The binder covered a broad, largely helical surface of the ancillary SecYEG translocon subunit from Candidatus Kinetoplastibacterium crithidii, where hydrophobic patches lay among polar and charged side chains. It was a minibinder of 91 residues that laid two helices and their connecting loop against this face.

Target sequence: MKDFELFEQTVMTHPVDLEKIRVLLGSIKRNNINDGYSKLSSLIAANVFQEHFLFDEAKNELIWLSNVSKYNLFQYIAKLRLSNVFVNMSEYDKALECLKNPPKSFESLFDNSRGDVFFAQGKLSKAIENWKLSLNNMDKNDPLFKIIQLKIDSCN

Starting binder: MKKEEEKEELEEEKKETKRILKEVKKEEKDNRKGVKKEFRKFLEEEKDPDDPESLERIIEILEKYFYDRNLKNAIEVLEKRLKKLEKELKK

The predicted pose of the binder on its target:
């Protein structure tokens, strides 16, 4: 608990102290304080690393999260995020591999992410196709619906 | 004549793209603040993330993180569109 509180405080402080984040993240994971705290900390750290262009570190956190998750939800969120990090690294085949065989409840989110991978490759027709697939199975009240529609409209 | 009409259409599209981009950037900042606030609230309540009630709370926080990433991706798409429009207007 105390380490996670300090971790959260460090994440919110600007400029971000990356070394302090690394130390606190390691402490949270080592102490097995709570699987939930370790997984949440890993996801937040991956976001911070990605924002600072530390793509290898973001990748490593998301691989860890995908491998240790008991709750499938964390695994699928980790795969969605990992695909985006692979795009940052221009590893498009690996990004697409992360997005294979989604569970039914995540199909729309995986279709959206696949569209993002094709967009990053400059494959606009395939990007639009996958973004449209995402919308077909998405609740229109989902806040992502508007955002995905904006991406489609921007590419037409 | 045709070139002038095309240029006017591109300028209008550029203005609209800038307007939308500004709105998405604001929403991205507001969503990020909300996620940080949820972390503090979770800590203050001292919930155990491994119990069912805390897991549901964690799921809600993760959904907000996922939304933030999608807003960032939308910004990237719109910025690329804007650069393309600016390039076309210089021809």
């Amino acid at each position: 608990m105390k380490d996670f509180e300090l971790f959260e405080q460090t994440v919110m402080t600007h400029p971000v102290d990356l070394e302090k984040i690394r130390v606190l993240l390691g402490s949270i994971k080592r102490n097995n304080i709570n699987d939930g705290y370790s997984k949440l900390s890993s996801l937040i750290a991956a976001n911070v690393f990605q924002e600072h262009f530390l793509f290898d570190e973001a990748k490593n956190e998301l691989i860890w999260l995908s491998n240790v998750s008991k709750y499938n939800l964390f695994q699928y969120i980790a795969k969605l995020r990992l695909s985006n990090v692979f795009v940052n690294m221009s590893e498009y085949d690996k990004a697409l591999e992360c997005l294979k065989n989604p569970p039914k409840s995540f199909e729309s989110l995986f279709d959206n992410s696949r569209g993002d991978v094709f967009f990053a490759q400059g494959k606009l027709s395939k990007a639009i196709e996958n973004w449209k697939l995402s919308l077909n199975n998405m609740d229109k009240n989902d806040p992502l619906f508007k955002i995905i529609q904006l991406k489609i409209d921007s590419c037409n | 004549m045709k070139k002038e009409e095309e240029k006017e259409e591109l300028e209008e599209e550029k203005k609209e793209t800038k307007r939308i981009l500004k709105e998405v950037k604001k929403e991205e900042k507001d969503n990020r603040k909300g996620v940080k606030k949820e972390f503090r609230k979770f800590l203050e309540e001292e919930k155990d993330p491994d119990d069912p009630e805390s897991l549901e709370r964690i799921i809600e926080i993760l959904e907000k993180y996922f939304y933030d990433r999608n807003l960032k991706n939308a910004i990237e798409v719109l910025e690329k569109r804007l650069k393309k429009l600016e390039k076309e207007l210089k021809k």

All structures and binding effects here were model predictions, and experiments might show otherwise. Each design was made from the incumbent, the best binder so far, and compared with it.

## Positions 43, 67 and 80

Binder Leu43, Tyr67 and Lys80 all became Phe. On the target, Leu43 had touched Phe4 and Glu8; Tyr67 had touched Pro143, Leu144 and Ile147; and Lys80 had touched Phe119.

The predicted gain was large, and this design became the incumbent. Phe43 lay against target Glu5 and Glu8, Phe67 kept the tyrosine's partners, and Phe80 added target Leu124. Removing a hydroxyl and a charge from hydrophobic patches plausibly helped, though no replacement was tested alone.

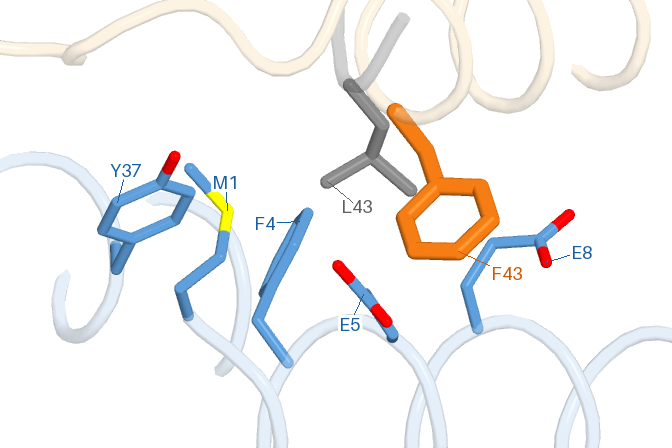
Binder Leu43 to Phe near target Phe4, Glu5 and Glu8, with the old side chain gray, the new one orange and target residues blue. Throughout, dashed lines are the polar contacts of just the one model drawn; the description keeps to bonds found in a majority of the models.

## Positions 39, 42 and 77

In the binder, Phe39 changed to Val, Phe42 to Met and Val77 to Tyr. Phe39 had covered target Phe4, Glu8 and Ile44; Phe42, target Phe4, Tyr37 and Leu40; and Val77, target Phe119, Trp131 and Lys151.

Predicted affinity fell sharply, and the model could not place the binder reliably. Losing the ring at 42 or crowding position 77 were possible causes.

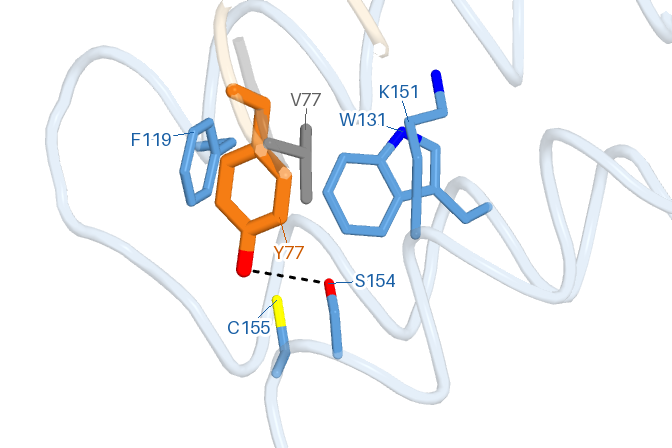
Binder Val77 to Tyr near target Phe119, Trp131 and Lys151.

## Position 65

Binder Tyr65, which rested on target Ile44 and Asn47 from the second helix, became Met.

Predicted binding improved, and Met65 was carried forward. It kept the Asn47 contact, while binder Phe39 gained target Val11. A slimmer, flexible side chain may have let the helices settle more closely.

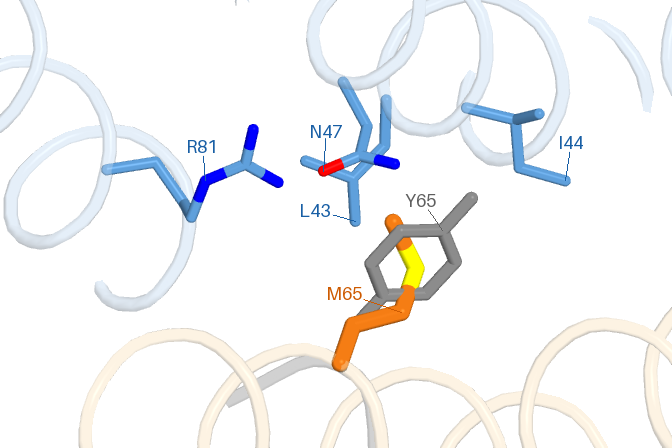
Binder Tyr65 to Met near target Leu43, Ile44 and Asn47.

## Positions 13, 39 and 81

The binder's Glu13 went to Gln, Phe39 to Val and Arg81 to His. Glu13 had no stable partner, Phe39 touched target Glu8, Val11, Met12 and Ile44, and Arg81 touched target Ser154.

Predicted binding was unchanged, and the incumbent stayed. Gln13 remained unengaged, His81 kept Ser154, and Val39 kept Met12 and Ile44, suggesting that the ring at 39 was dispensable.

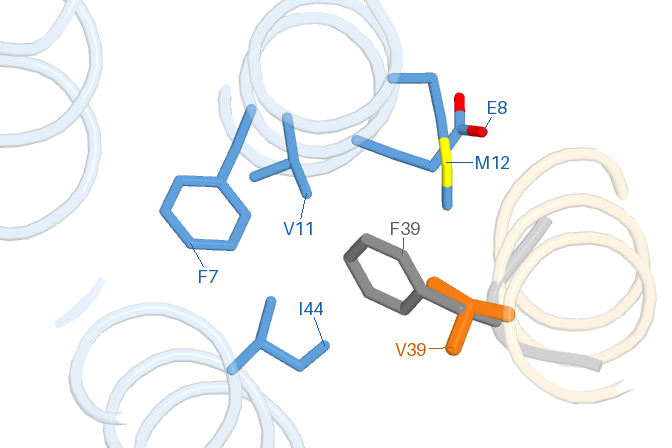
Binder Phe39 to Val near target Glu8, Val11, Met12 and Ile44.

## Positions 69, 70 and 77

Binder Arg69 became Asn, Asn70 became Asp and Val77 became Ala. Arg69 had hydrogen-bonded to target Asn47 and Gln50, and Asn70 to target Asn112. Val77 had sat against target Phe119, Trp131 and Lys151.

The result was a large predicted loss. Asn69 bonded to target Asn84 instead, and Ala77 retained only Lys151. Asp70 kept its hydrogen bond but brought a negative charge close to target Asp116, a likely source of repulsion, though the three effects could not be separated.

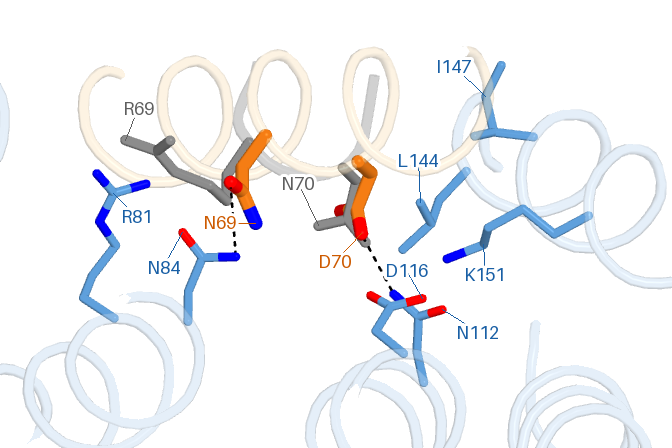
Binder Asn70 to Asp and Arg69 to Asn near target Asn84, Asn112 and Asp116.

## Positions 27, 69 and 77

This design changed binder Glu27 to Asp, Arg69 to His and Val77 to Thr. Glu27 had formed a salt bridge with target Lys146, Arg69 had bonded to target Asn47 and Gln50, and Val77 had adjoined target Phe119 and Trp131.

Computed binding held level, so nothing was kept. Asp27 lost the salt bridge, His69 bonded to target Asn84, and Thr77, shaped much like valine, preserved the packing and added target Cys155. Neither the bridge nor arginine's bonds appeared essential.

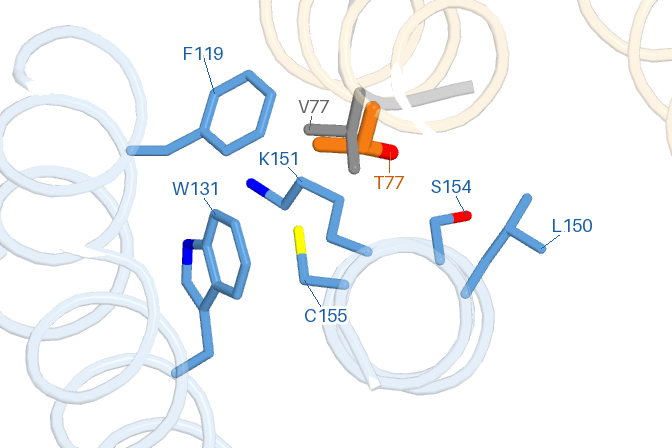
Binder Val77 to Thr near target Phe119, Trp131, Lys151 and Cys155.

## Positions 39, 46 and 73

Binder Phe39 went to Val, Glu46 to Ile and Asn73 to Gln. Phe39 had covered the target patch around Met12 and Ile44, Glu46 in the loop had no lasting contact, and Asn73 had hydrogen-bonded to target Asp116.

Predicted affinity rose, and all three entered the incumbent. The backbone of Ile46 bonded to target Tyr37, Val39 kept Met12 and Ile44, and Gln73 touched Asp116 without the hydrogen bond. Binder Phe43 also gained target Ile44. A better seated loop could explain the gain, but no replacement was isolated.

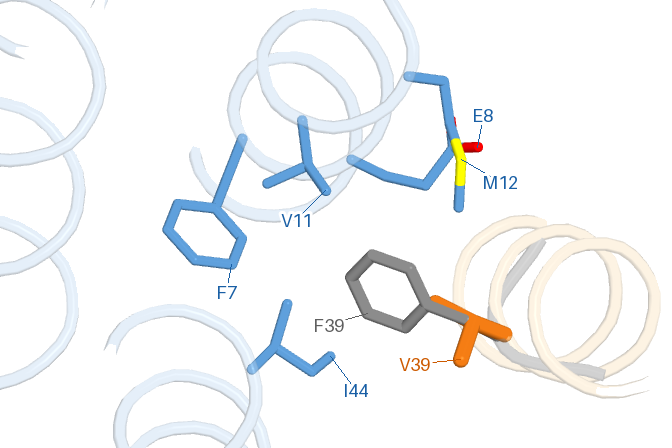
Binder Phe39 to Val near target Met12 and Ile44.

## Positions 42, 49 and 74

The replacements were binder Phe42 to Asp, Pro49 to Phe and Ala74 to Arg. Phe42 had lain on target Tyr37 and Leu40, Pro49 on target Gly36 and Tyr37, and Ala74 had grazed target Ile147 and Lys151.

Computed binding went down steeply, leaving no trustworthy arrangement of the complex. A charge on a hydrophobic patch, an altered loop or a bulky cation near Lys151 could each have contributed.

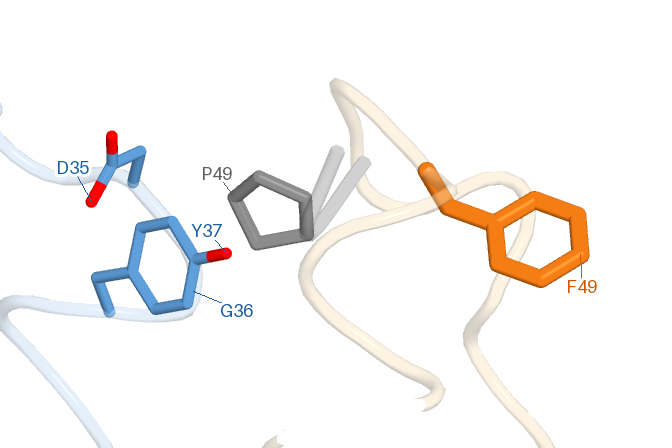
Binder Pro49 to Phe, laid onto the earlier design's pose, near target Asp35, Gly36 and Tyr37.

## Position 44

Binder Glu44, in the first helix and without a steady target partner, became His.

Predicted affinity did not move appreciably, and Glu44 stayed. His44 touched target Glu5 and hydrogen-bonded to target Glu8, but such contacts at the rim probably gained little over contact with water.

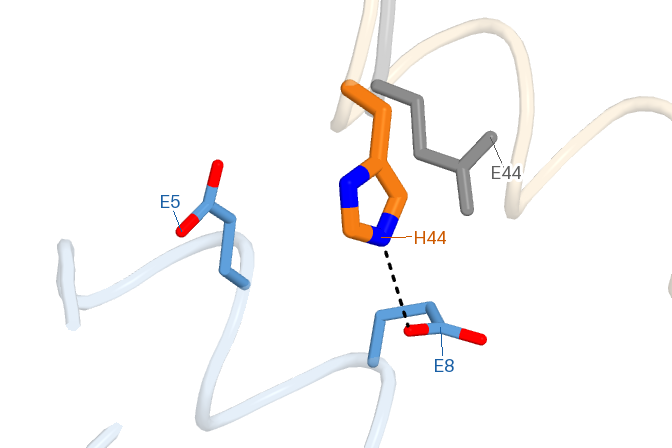
Binder Glu44 to His near target Glu5 and Glu8.

## Position 69

Binder Arg69 was changed to Gln. It had bonded to target Asn47 and Gln50 while lying close to the like charge of target Arg81.

There was no clear predicted gain or loss, so Arg69 remained. Gln69 bonded to target Arg81 and touched target Asn84. Relief of repulsion may have balanced the lost bonds.

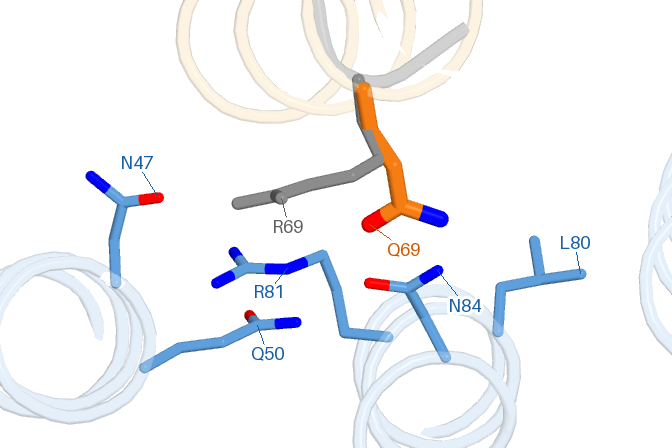
Binder Arg69 to Gln near target Asn47, Gln50, Arg81 and Asn84.

## Position 76

Binder Glu76, which only brushed target Phe119, became Leu.

Predicted binding stayed the same, as did the incumbent. Leu76 came no closer, so its hydrophobic surface presumably had little to bury against.

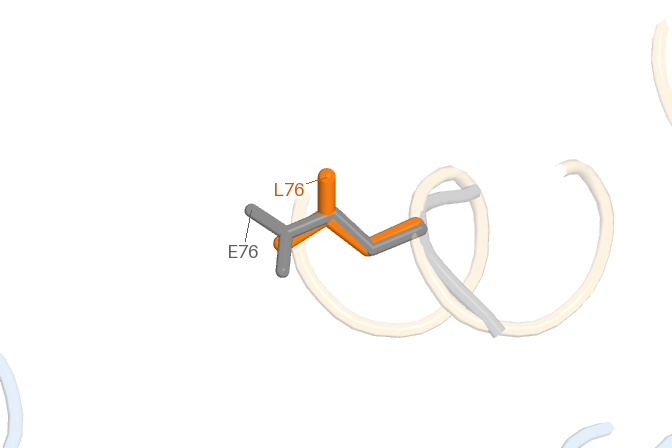
Binder Glu76 to Leu, with no target residue close enough to be drawn.

## Positions 20, 58 and 77

Binder Ile20 changed to Lys, Ile58 to Leu and Val77 to Ala. Ile20 had met target Leu150; Ile58, target Gly36 and Phe74; and Val77, target Phe119, Trp131 and Lys151.

Computed binding was essentially unchanged, and the design was set aside. Lys20 scarcely reached Leu150, Leu58 traded Gly36 for target Leu40, and Ala77 kept only Lys151. Alanine's apparent tolerance here suggested that the earlier loss with Ala77 owed more to Asp70 or Asn69.

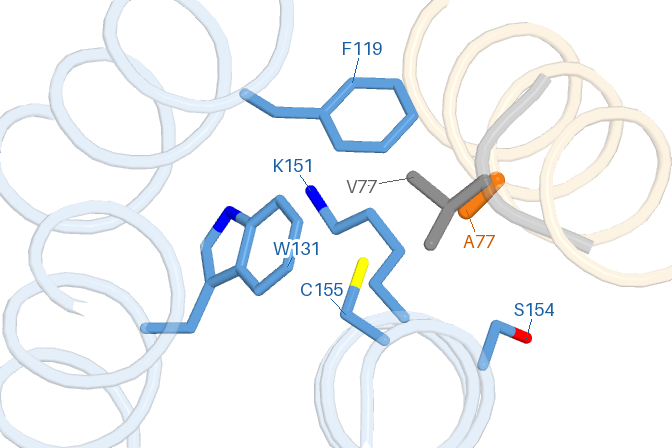
Binder Val77 to Ala near target Phe119, Trp131 and Lys151.

## Positions 20, 70 and 77

Binder Ile20 went to Val, Asn70 to Gly and Val77 to Ile. Ile20 had touched target Leu150, Asn70 had bonded to target Asn112 and rested on Leu144, and Val77 had adjoined target Phe119, Trp131 and Lys151.

Together, these were expected to reduce affinity, and none was retained. Val20 and Ile77 kept their predecessors' partners, whereas Gly70 lost both and only skimmed target Ile147. Glycine, which also destabilizes helices, was the likeliest cause.

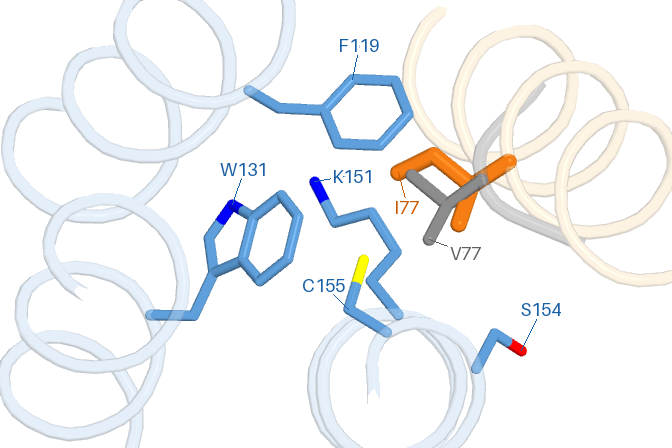
Binder Val77 to Ile near target Phe119, Trp131 and Lys151.

## Position 49

Binder Pro49, in the loop against target Gly36 and Tyr37, became Phe, this time alone.

Predicted binding was greatly reduced, so proline stayed. Phe49 touched the same residues, but binder Ile46 lost its backbone bond to Tyr37, Phe43 lost its contact with Tyr37, and Ile58 lost Gly36. The compact, rigid proline probably held the loop in a shape that supported these contacts.

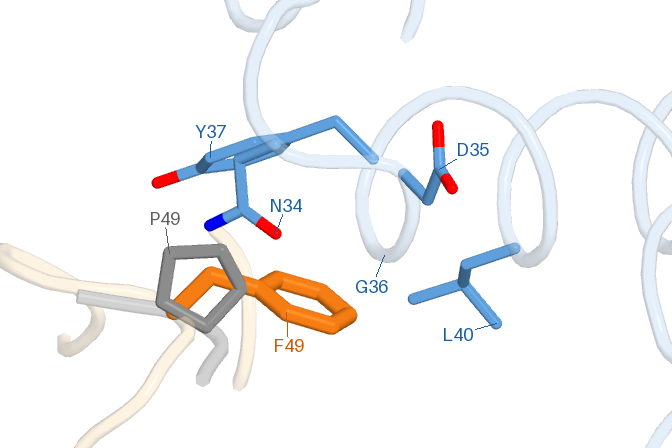
Binder Pro49 to Phe near target Asp35, Gly36 and Tyr37.

## Position 62

Binder Leu62, which lay against target Leu73 and Phe74, became Trp.

Predicted affinity was about the same, and leucine was kept. Trp62 reached target Leu43, Ile77 and Leu80 instead, while binder Met65 lost target Leu43. The larger ring seemed to exchange one set of hydrophobic contacts for another.

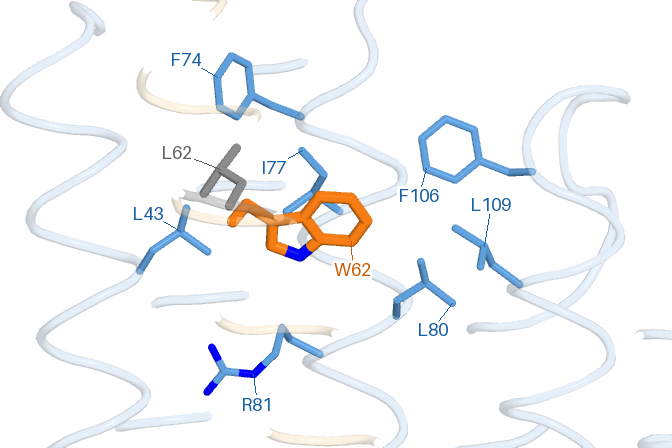
Binder Leu62 to Trp near target Leu43, Phe74, Ile77 and Leu80.

## The resulting binder

The best design carried Val39, Phe43, Ile46, Met65, Phe67, Gln73 and Phe80. It showed a large predicted gain over the start, with a confidently modelled interface.

Final binder: MKKEEEKEELEEEKKETKRILKEVKKEEKDNRKGVKKEVRKFFEEIKDPDDPESLERIIEILEKMFFDRNLKQAIEVLEFRLKKLEKELKK

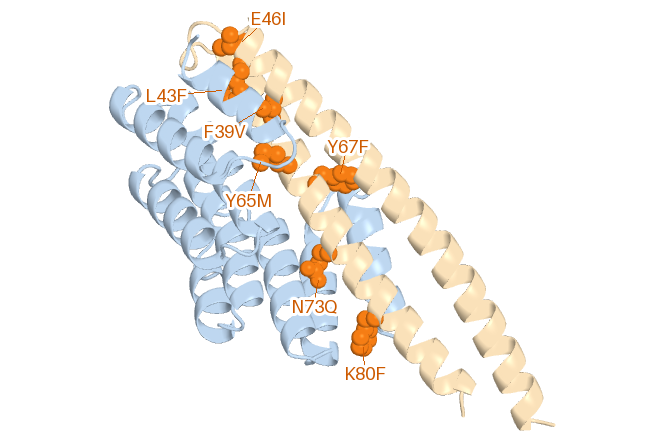
The final complex, with the target pale blue, the binder pale orange and side chains that differ from the start as orange spheres.

## What this target wants

The predictions favored hydrophobic side chains along both binder helices. Phe43, Phe67 and Phe80, which succeeded as a group, covered the target patches around Phe4, Leu144 and Phe119 respectively. Binder Val39, Phe42, Ile58, Leu62 and Phe66 filled out this face, and Met was preferred to Tyr at 65.

In the loop, they favored binder Pro49 beside target Gly36 and Tyr37, probably supported by Ile46. Binder position 70 appeared to need a neutral hydrogen-bonding side chain, such as Asn, facing target Asn112. Position 77 tolerated small or medium side chains, and 69 accepted Arg, Gln or His.

Phe at binder position 49 was the clearest thing to avoid. Asp or Gly at 70, Met or Asp at 42, Arg at 74 and Tyr at 77 were also suspect, although seen only in combinations. Changes at the rim, at binder positions 44 and 76, brought no predicted benefit.